Design review of a minibinder against a Lichtheimia CS domain-containing protein

The target was a CS domain-containing protein from the fungus Lichtheimia, and the sequence used may cover only one domain of it.

Target sequence: MSIRPSDDLQADIAELESLIAMTTRPTILQTLEKLRNSLHEQQQQNMSSSIRNTIQRSKAKAHTVYITTGYGWCQTKDTVIIYLTVKNASKLSPGQYTMDVQRRSIQLDIMDHEGANYNFRISQLNGQVIPEKSKIKLKDSKLIIYLYKENHGREWNDIRLKTTRDVYDELQRAEGKGATPPPTPTTSMDLYCMG

The site lay on a set of strands and their adjoining loops. It included an aromatic surface around Tyr71, Gly72, Trp73 and Tyr83, a basic cluster of Lys137, Lys139 and Lys142, and a loop carrying Arg160. The binder was a 92-residue miniprotein with a long N-terminal loop followed by three helices.

Starting design: SDEVPANFQFALPPGQSDSQVTPAQLLEQAVMKIELRGGENVSDEREFDRLFDEFMRRQRRRVRRLGFAEEGNRERLRERARMMLDERRRRQ

Predicted starting complex, target first:
């Protein structure tokens, strides 16, 4: 009876990854990594059971890596630049990927790249962009996306549009987390590139 | 040209603030930034150490909050990042 929600398993994996990051004893680290592999196997087993029930509806999503965090970005007055870590991106053929840029959104889909599909999506960009000026560069260890701002000189304080709810949630989490005062504003507004 | 700047920002999940970054996220960000900025040069231990120290310096508030300013924890994070980068490079 595998009724345990995938959210619980995902939370367990996230906690384990944090512990692994802090562990230096080789024998303990080895044990934690074995546990991580076991939890990943359990996650794959749960997905296999679900696939048996839904194999004809969304089989393509079973092997998709969703890039929701762990990417970088910077901006200039005119551009927003996004850096994705994708191994061997320079080996992608034009038919393997689709970049769909709209005035306030971007989606990049990579199909069948080294055993996985990739999805990167921002449904609400902080500002509007000019879709037809958008560019992508494929490098050996990274993928670089260039978006051109429609409103030149408007500084984005985040890559996504933050709603009033998002700002409230961030403040509540920040205030509930530590004994120290909230950080001074503005560091997320440091928007220069070293180049 | 296409060099990744030292001061680029990391995207966080919706609704997550800087104060909620976990140790695992910090580790992933360190590895990503070192890999993106260093390319082939990260095999040189001196260059890896330079990039790691730069990352930690630019993340000073987060590093302190998560306990990585303490030398033992900092060195644990460095070693884990090196292991992850070495593993990624072997799979090439």

All structures and effects on binding were computed, and none was measured. Each variant was made from the baseline, meaning the best design up to that point, and compared with it.

Proline in place of the binder's Gln9 ranked worse. The glutamine had rested against the target's Trp73 and shared a backbone hydrogen bond with it, whereas the variant could not be placed reliably. Proline lacks an amide hydrogen and restricts the backbone, so it plausibly disrupted this strand-like pairing.

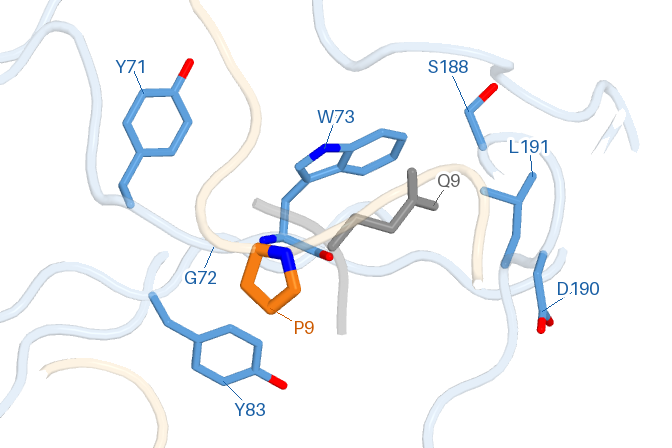
Proline (orange) in place of Gln9 (gray), with the variant laid onto the earlier pose near target residues (blue) including Tyr71, Gly72 and Trp73. In every panel, a dashed line is a polar contact in that particular model; the discussion ignores those that don't recur across predictions.

With isoleucine in place of Asp2, the modelled interaction got weaker. The aspartate had formed salt bridges with the target's Lys137 and Lys139, which a hydrocarbon side chain cannot do. Losing that charge pairing was the likely cause, though the variant gave no dependable pose to inspect.

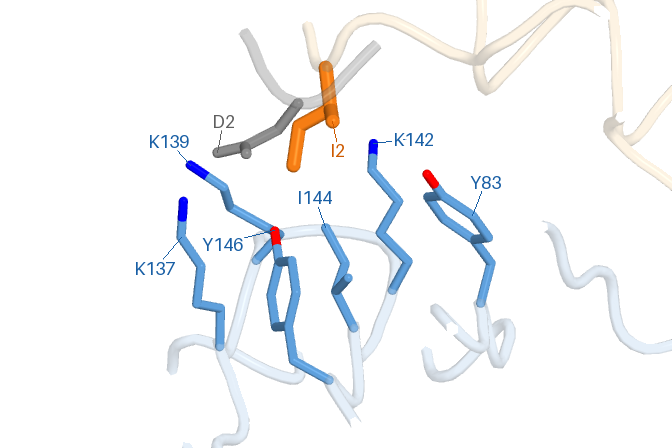
Isoleucine in place of Asp2, with the target's Lys137, Lys139, Ile144 and Tyr146.

Methionine in place of Asn7, together with arginine in place of Phe10, was predicted to diminish binding. Asn7 had lain against the target's Tyr192, and Phe10 had grazed its Tyr71. The new complex was too uncertain to interpret, and neither substitution could be blamed separately.

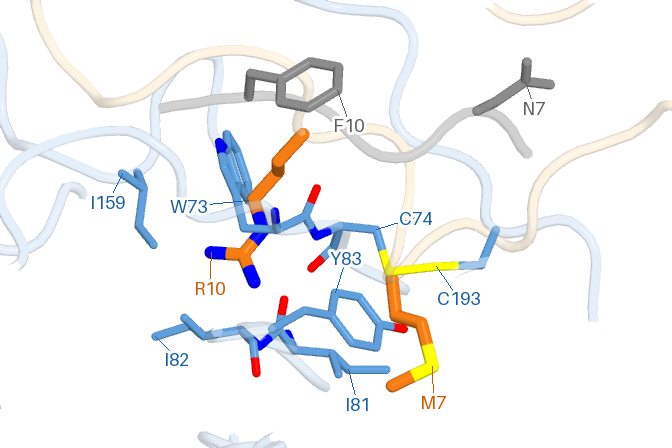
Methionine and arginine in place of Asn7 and Phe10, laid onto the earlier pose beside the target's Trp73, Cys74 and Tyr83.

Asparagine in place of Glu3 ranked about the same, and the starting design remained the baseline. Both side chains only brushed the target's Tyr83. Unlike the acid at position 2, this one had no salt bridge to lose, which may be why its charge was dispensable.

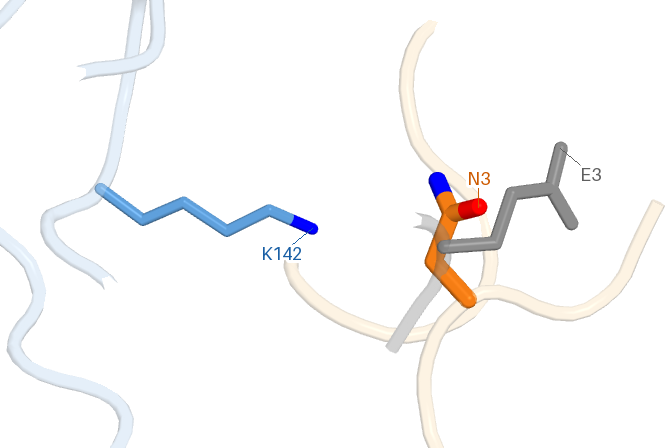
Asparagine in place of Glu3, with the target's Lys142.

Phenylalanine in place of Lys33 ranked far better and became the baseline. Neither residue at this position in the first helix kept a steady contact with the target. The pose shifted, however, bringing the binder's Leu36 onto the target's Tyr83 and the binder's Glu40 near the like-charged target residue Asp140. The benefit was probably indirect, perhaps through the seating of the helix, but the contacts did not explain its size.

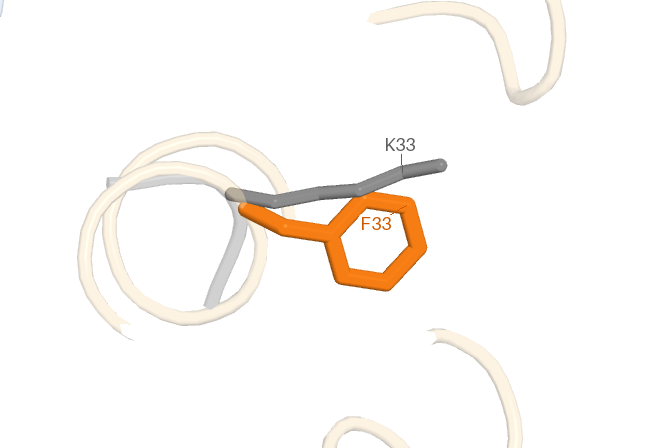
Phenylalanine in place of Lys33, with the old binder laid onto the new pose and no target residue close enough to draw.

Aspartate in place of Glu35 made the modelled interaction far weaker. Glutamate had packed against the target's Thr85, which aspartate, one methylene shorter, scarcely reached. As the binder shifted, its Gln20 left the target's Arg173 and its Leu36 lost a backbone hydrogen bond to the target's Lys142. The cost thus appeared to spread beyond the shortened side chain.

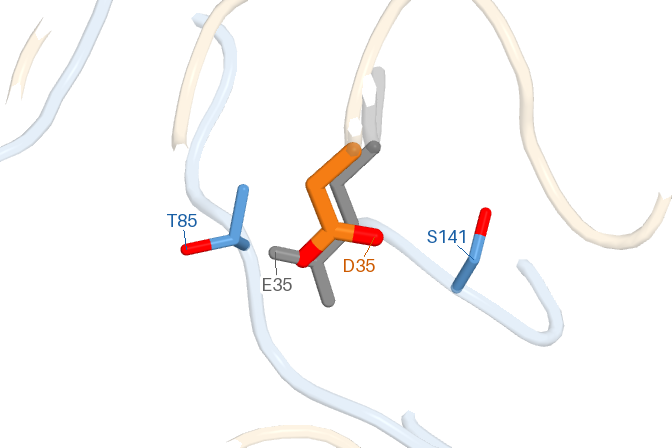
Aspartate in place of Glu35, with the target's Thr85 and Ser141.

Tyrosine in place of Phe8 ranked far worse. The phenyl ring had sat on the target's Gly72, and with tyrosine no trustworthy pose emerged. A ring lying on glycine is close to the backbone, so there may have been neither room nor a polar partner for the added hydroxyl.

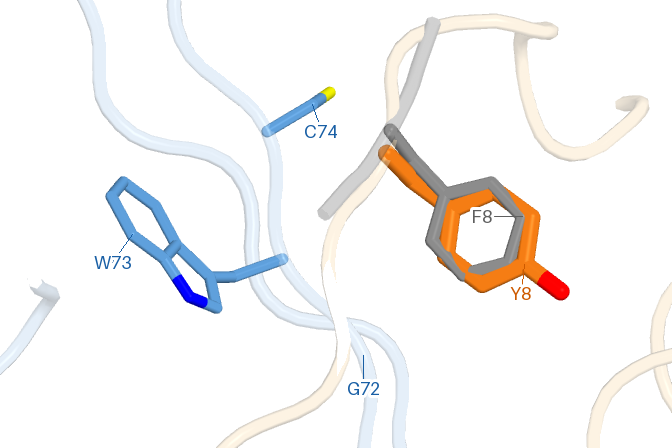
Tyrosine in place of Phe8, with the target's Gly72, Trp73 and Cys74.

Valine in place of Phe8, combined with aspartate in place of Glu35, was predicted to boost binding, and both entered the baseline. Valine kept the contact with the target's Gly72 and added Trp73 and Tyr83, while Asp35 again only skimmed the target's Thr85. In the shifted pose, the binder's Phe10 settled on Gly72 and its Gln92 hydrogen-bonded to the Thr85 backbone. Its Met32 left the target's Tyr71, and its Leu36 lost the backbone bond to the target's Lys142.

Because Asp35 alone had ranked far worse on the same baseline, valine was the likely source of the gain, at least in this pairing. Its compact, branched side chain favors an extended backbone and may have fitted between the target's rings better than another ring did.

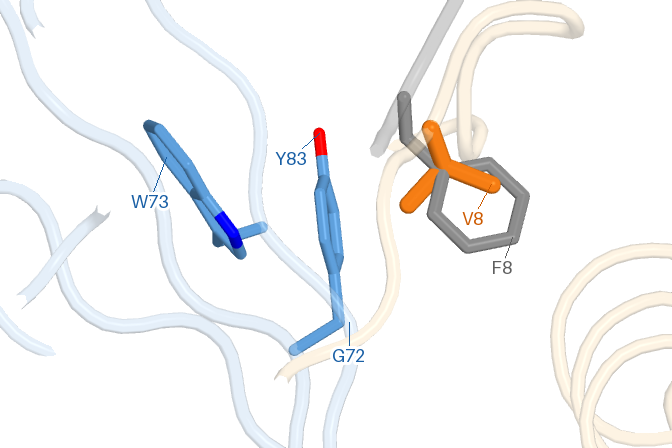
Valine in place of Phe8, with the old binder laid onto the new pose beside the target's Gly72, Trp73 and Tyr83.

A variant with tyrosine in place of Asp2 and isoleucine in place of Arg76 ranked worse. Neither new residue held a lasting contact. The aspartate's salt bridges disappeared, as did the arginine's hydrogen bond to the target's Thr23 backbone and its packing against the target's Leu29. The binder moved so that its Glu3 paired with the target's Lys139 and Lys142, but its Arg88 and Gln92 lost their bonds to the target's Thr85. The substitute salt bridges apparently did not cover the combined losses.

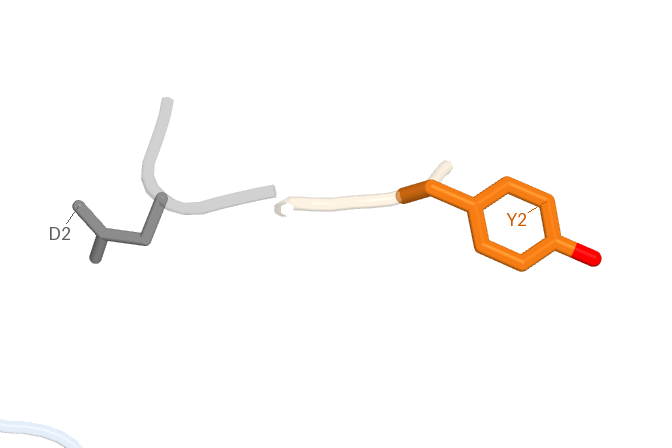
Tyrosine in place of Asp2, with the old binder laid onto the new pose and no target residue within drawing range.

The modelled interaction got far weaker with leucine in place of Val4 and methionine in place of Leu66. Val4 had touched both Tyr83 and Lys142 of the target, and after a shift in pose leucine kept only Tyr83. Methionine lost the faint contact that Leu66 had made with the target's Met22. A poorer fit of the longer side chain at position 4 was plausible, but it was not tested alone.

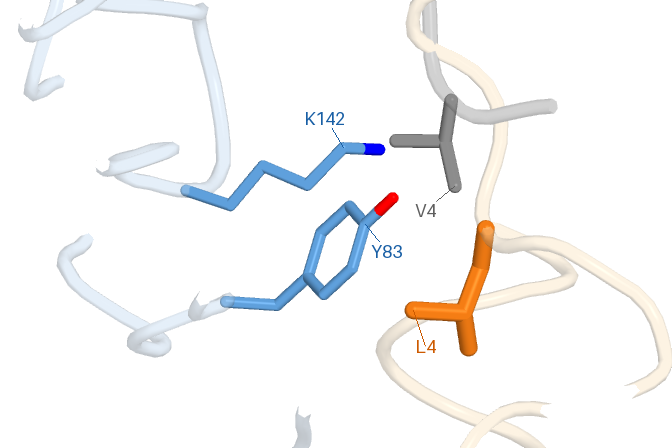
Leucine in place of Val4, with the target's Tyr83 and Lys142.

Arginine in place of Ala11 and glycine in place of Arg76 together ranked far worse. Arg11 still lay against the target's Tyr71 and gained a hydrogen bond to its Thr68 backbone, but lost alanine's backbone pairing with Tyr71. It also pressed a positive charge against the target's Arg160, which lost its bond to the backbone of the binder's Leu12. Gly76 kept none of the arginine's contacts, and the binder's Gln92 no longer bonded to the target's Thr85. Charge repulsion and a helix loosened by glycine could both have contributed.

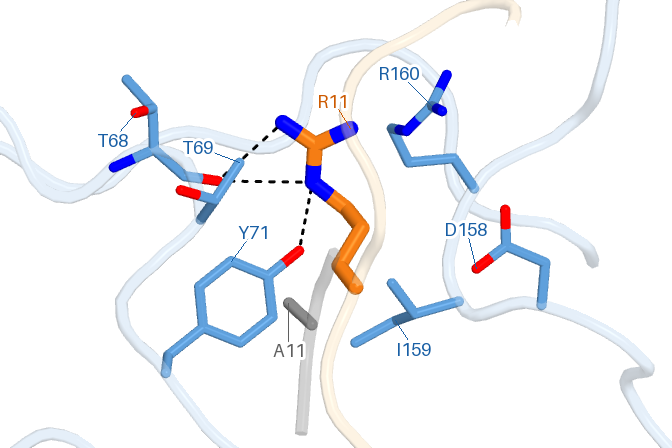
Arginine in place of Ala11, with the target's Thr68, Tyr71 and Arg160.

Leucine in place of Met32, with glutamate in place of Gln92, made the modelled interaction stronger, and both were carried forward. Leucine retained methionine's contact with the target's Gly70 and also reached Tyr71. Glu92 exchanged the hydrogen bond to the target's Thr85 for packing against its Lys87, where opposite charge may have helped, although no salt bridge appeared. The pose shifted, and the binder's Ala11 lost its backbone bond to Tyr71. Either substitution, or both, could have supplied the gain.

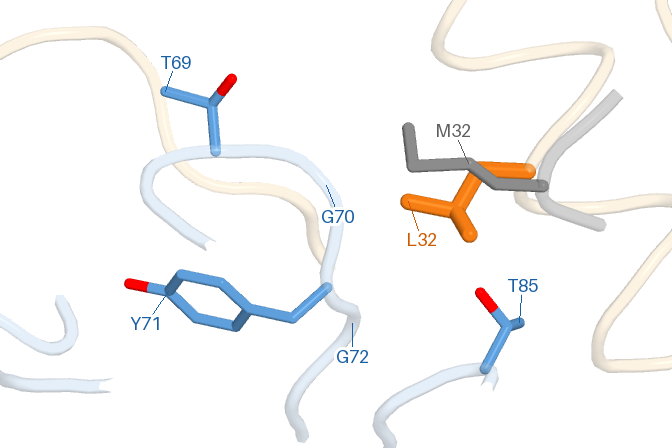
Leucine in place of Met32, with the target's Gly70, Tyr71 and Gly72.

Asparagine in place of Asp2, alongside glycine in place of Ala24, was predicted to diminish binding. In this baseline Asp2 bridged to the target's Lys137 and Lys139, packed against its Ile144 and hydrogen-bonded to its Tyr146. Asparagine, similar in size but neutral, kept only packing against Lys139 in a shifted pose. This again suggested that the charge mattered. Position 24 had no steady contact either way, though glycine may have unsettled the first helix.

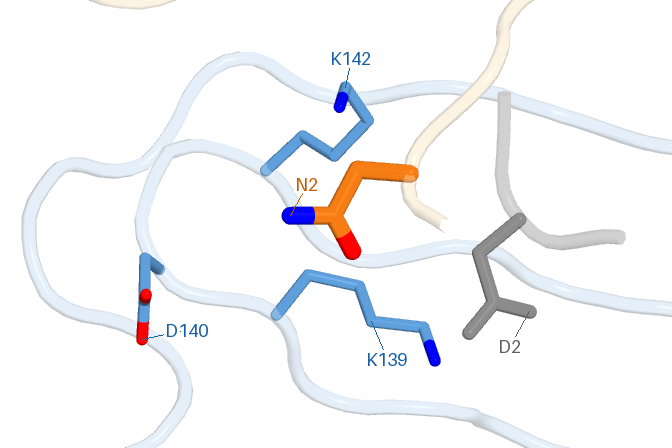
Asparagine in place of Asp2, with the old binder laid onto the new pose near the target's Lys139, Asp140 and Lys142.

Glycine in place of Val8 and glutamine in place of Pro13 ranked far worse, and the complex could not be modelled with confidence. Glycine removed the side chain that had met the target's Gly72, Trp73 and Tyr83, while glutamine replaced a ring resting on its Thr69. Both probably made the loop more flexible as well, and their effects could not be separated.

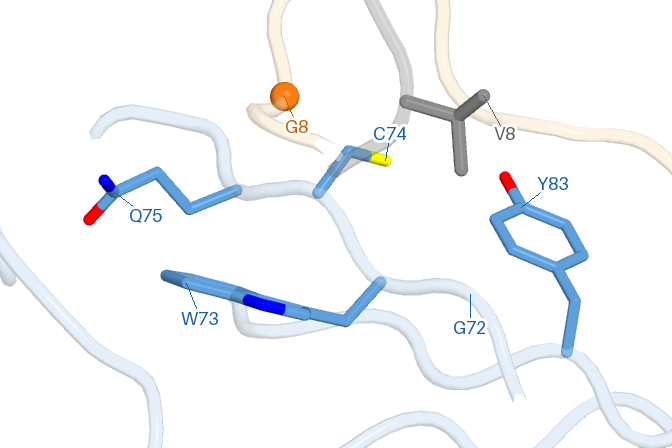
Glycine in place of Val8, laid onto the earlier pose beside the target's Gly72, Trp73 and Tyr83.

With tyrosine in place of Ser1, the modelled interaction got much weaker. Serine had made a glancing contact with the target's Tyr146, and tyrosine found no steady partner. Elsewhere the binder's Arg89 gained a backbone hydrogen bond to the target's Lys87. These small differences did not account for so large a drop.

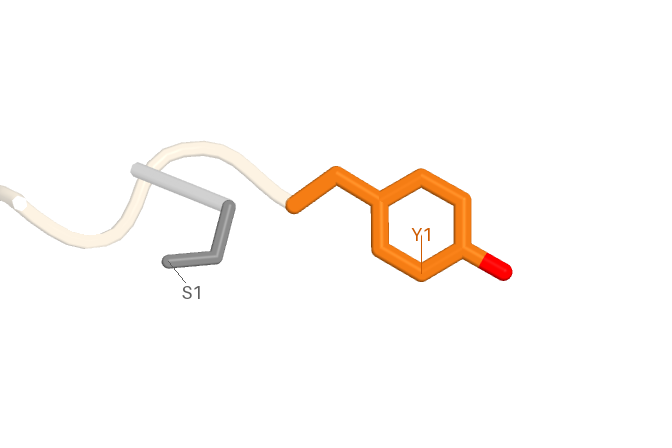
Tyrosine in place of Ser1, with no target residue near enough to show.

Tyrosine in place of Ala11, paired with tryptophan in place of Ser17, was predicted to diminish binding sharply. Alanine had packed against the target's Tyr71, and serine had lightly touched its Glu170 and Arg173. Two bulky rings may have crowded the loop off this surface, but without a reliable pose that remained a guess.

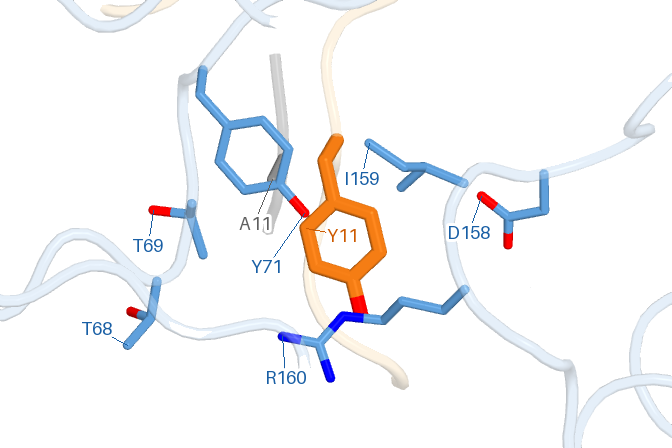
Tyrosine in place of Ala11, with the target's Thr69, Tyr71 and Arg160.

Alanine in place of Val8, with isoleucine in place of Ser17, ranked far worse. Alanine only grazed the target's Trp73 and Cys74, giving up valine's packing. Isoleucine stayed at the fringe, near the target's charged Asp166, Asp169 and Arg173, an unpromising setting for a hydrophobic group. Either change could have outweighed the backbone bond that the binder's Ala11 regained with the target's Tyr71 as the pose moved.

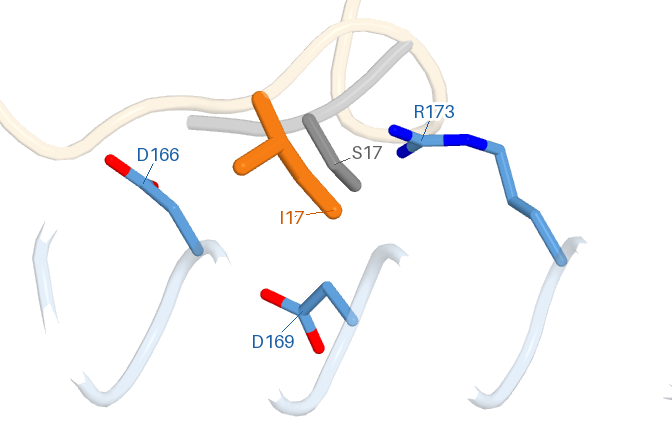
Isoleucine in place of Ser17, with the old binder laid onto the new pose near the target's Asp166, Asp169 and Arg173.

Alanine in place of Leu66 left the ranking essentially unchanged and was not kept. Neither side chain at this position in the second helix had a steady target contact, consistent with its lying outside the interface.

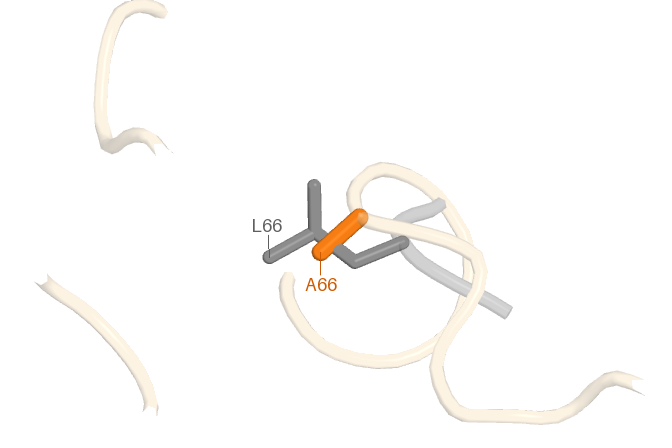
Alanine in place of Leu66, with no target residue close enough to draw.

The best design overall was the baseline carrying Val8, Leu32, Phe33, Asp35 and Glu92. It ranked far better than the start, and its interface was predicted with confidence.

Final design: SDEVPANVQFALPPGQSDSQVTPAQLLEQAVLFIDLRGGENVSDEREFDRLFDEFMRRQRRRVRRLGFAEEGNRERLRERARMMLDERRRRE

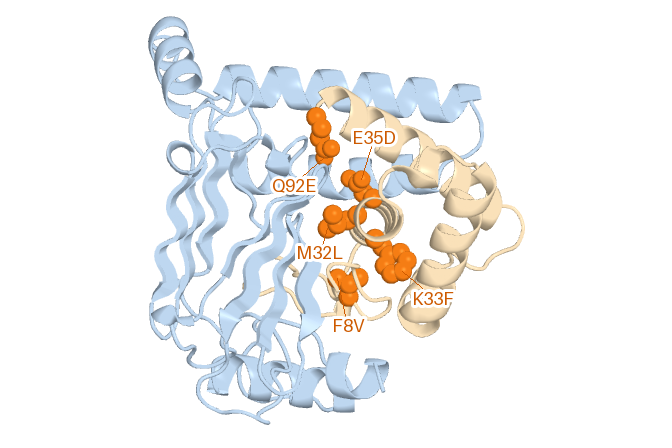
The whole final complex, with the target pale blue, the binder pale orange and the side chains that differ from the start as orange spheres.

The predictions favored a binder that laid its N-terminal loop along the target's strands. They preferred an acid at position 2, facing the target's Lys137 and Lys139, and compact hydrophobic side chains at positions 4 and 8, where both valines met the target's Tyr83. The best design also kept a backbone at position 9 able to pair with the target's Trp73, a small residue at 11 against its Tyr71, and packing from the binder's Pro5, Phe10, Pro13 and Pro14.

Beyond that loop, the favored arrangement put leucines at 32 and 36 against the target's Tyr71 and Tyr83, with the binder's Arg88 and Glu92 reaching the target's Thr85 and Lys87. Phenylalanine was strongly preferred to lysine at 33 despite having no steady contact. Single substitutions argued against isoleucine at 2, tyrosine at 1 or 8, proline at 9, and aspartate at 35 while Phe8 remained. Paired substitutions argued less firmly against other neutral residues at 2, a longer side chain at 4, anything smaller than valine at 8, and bulk or positive charge at 11 beside the target's Arg160.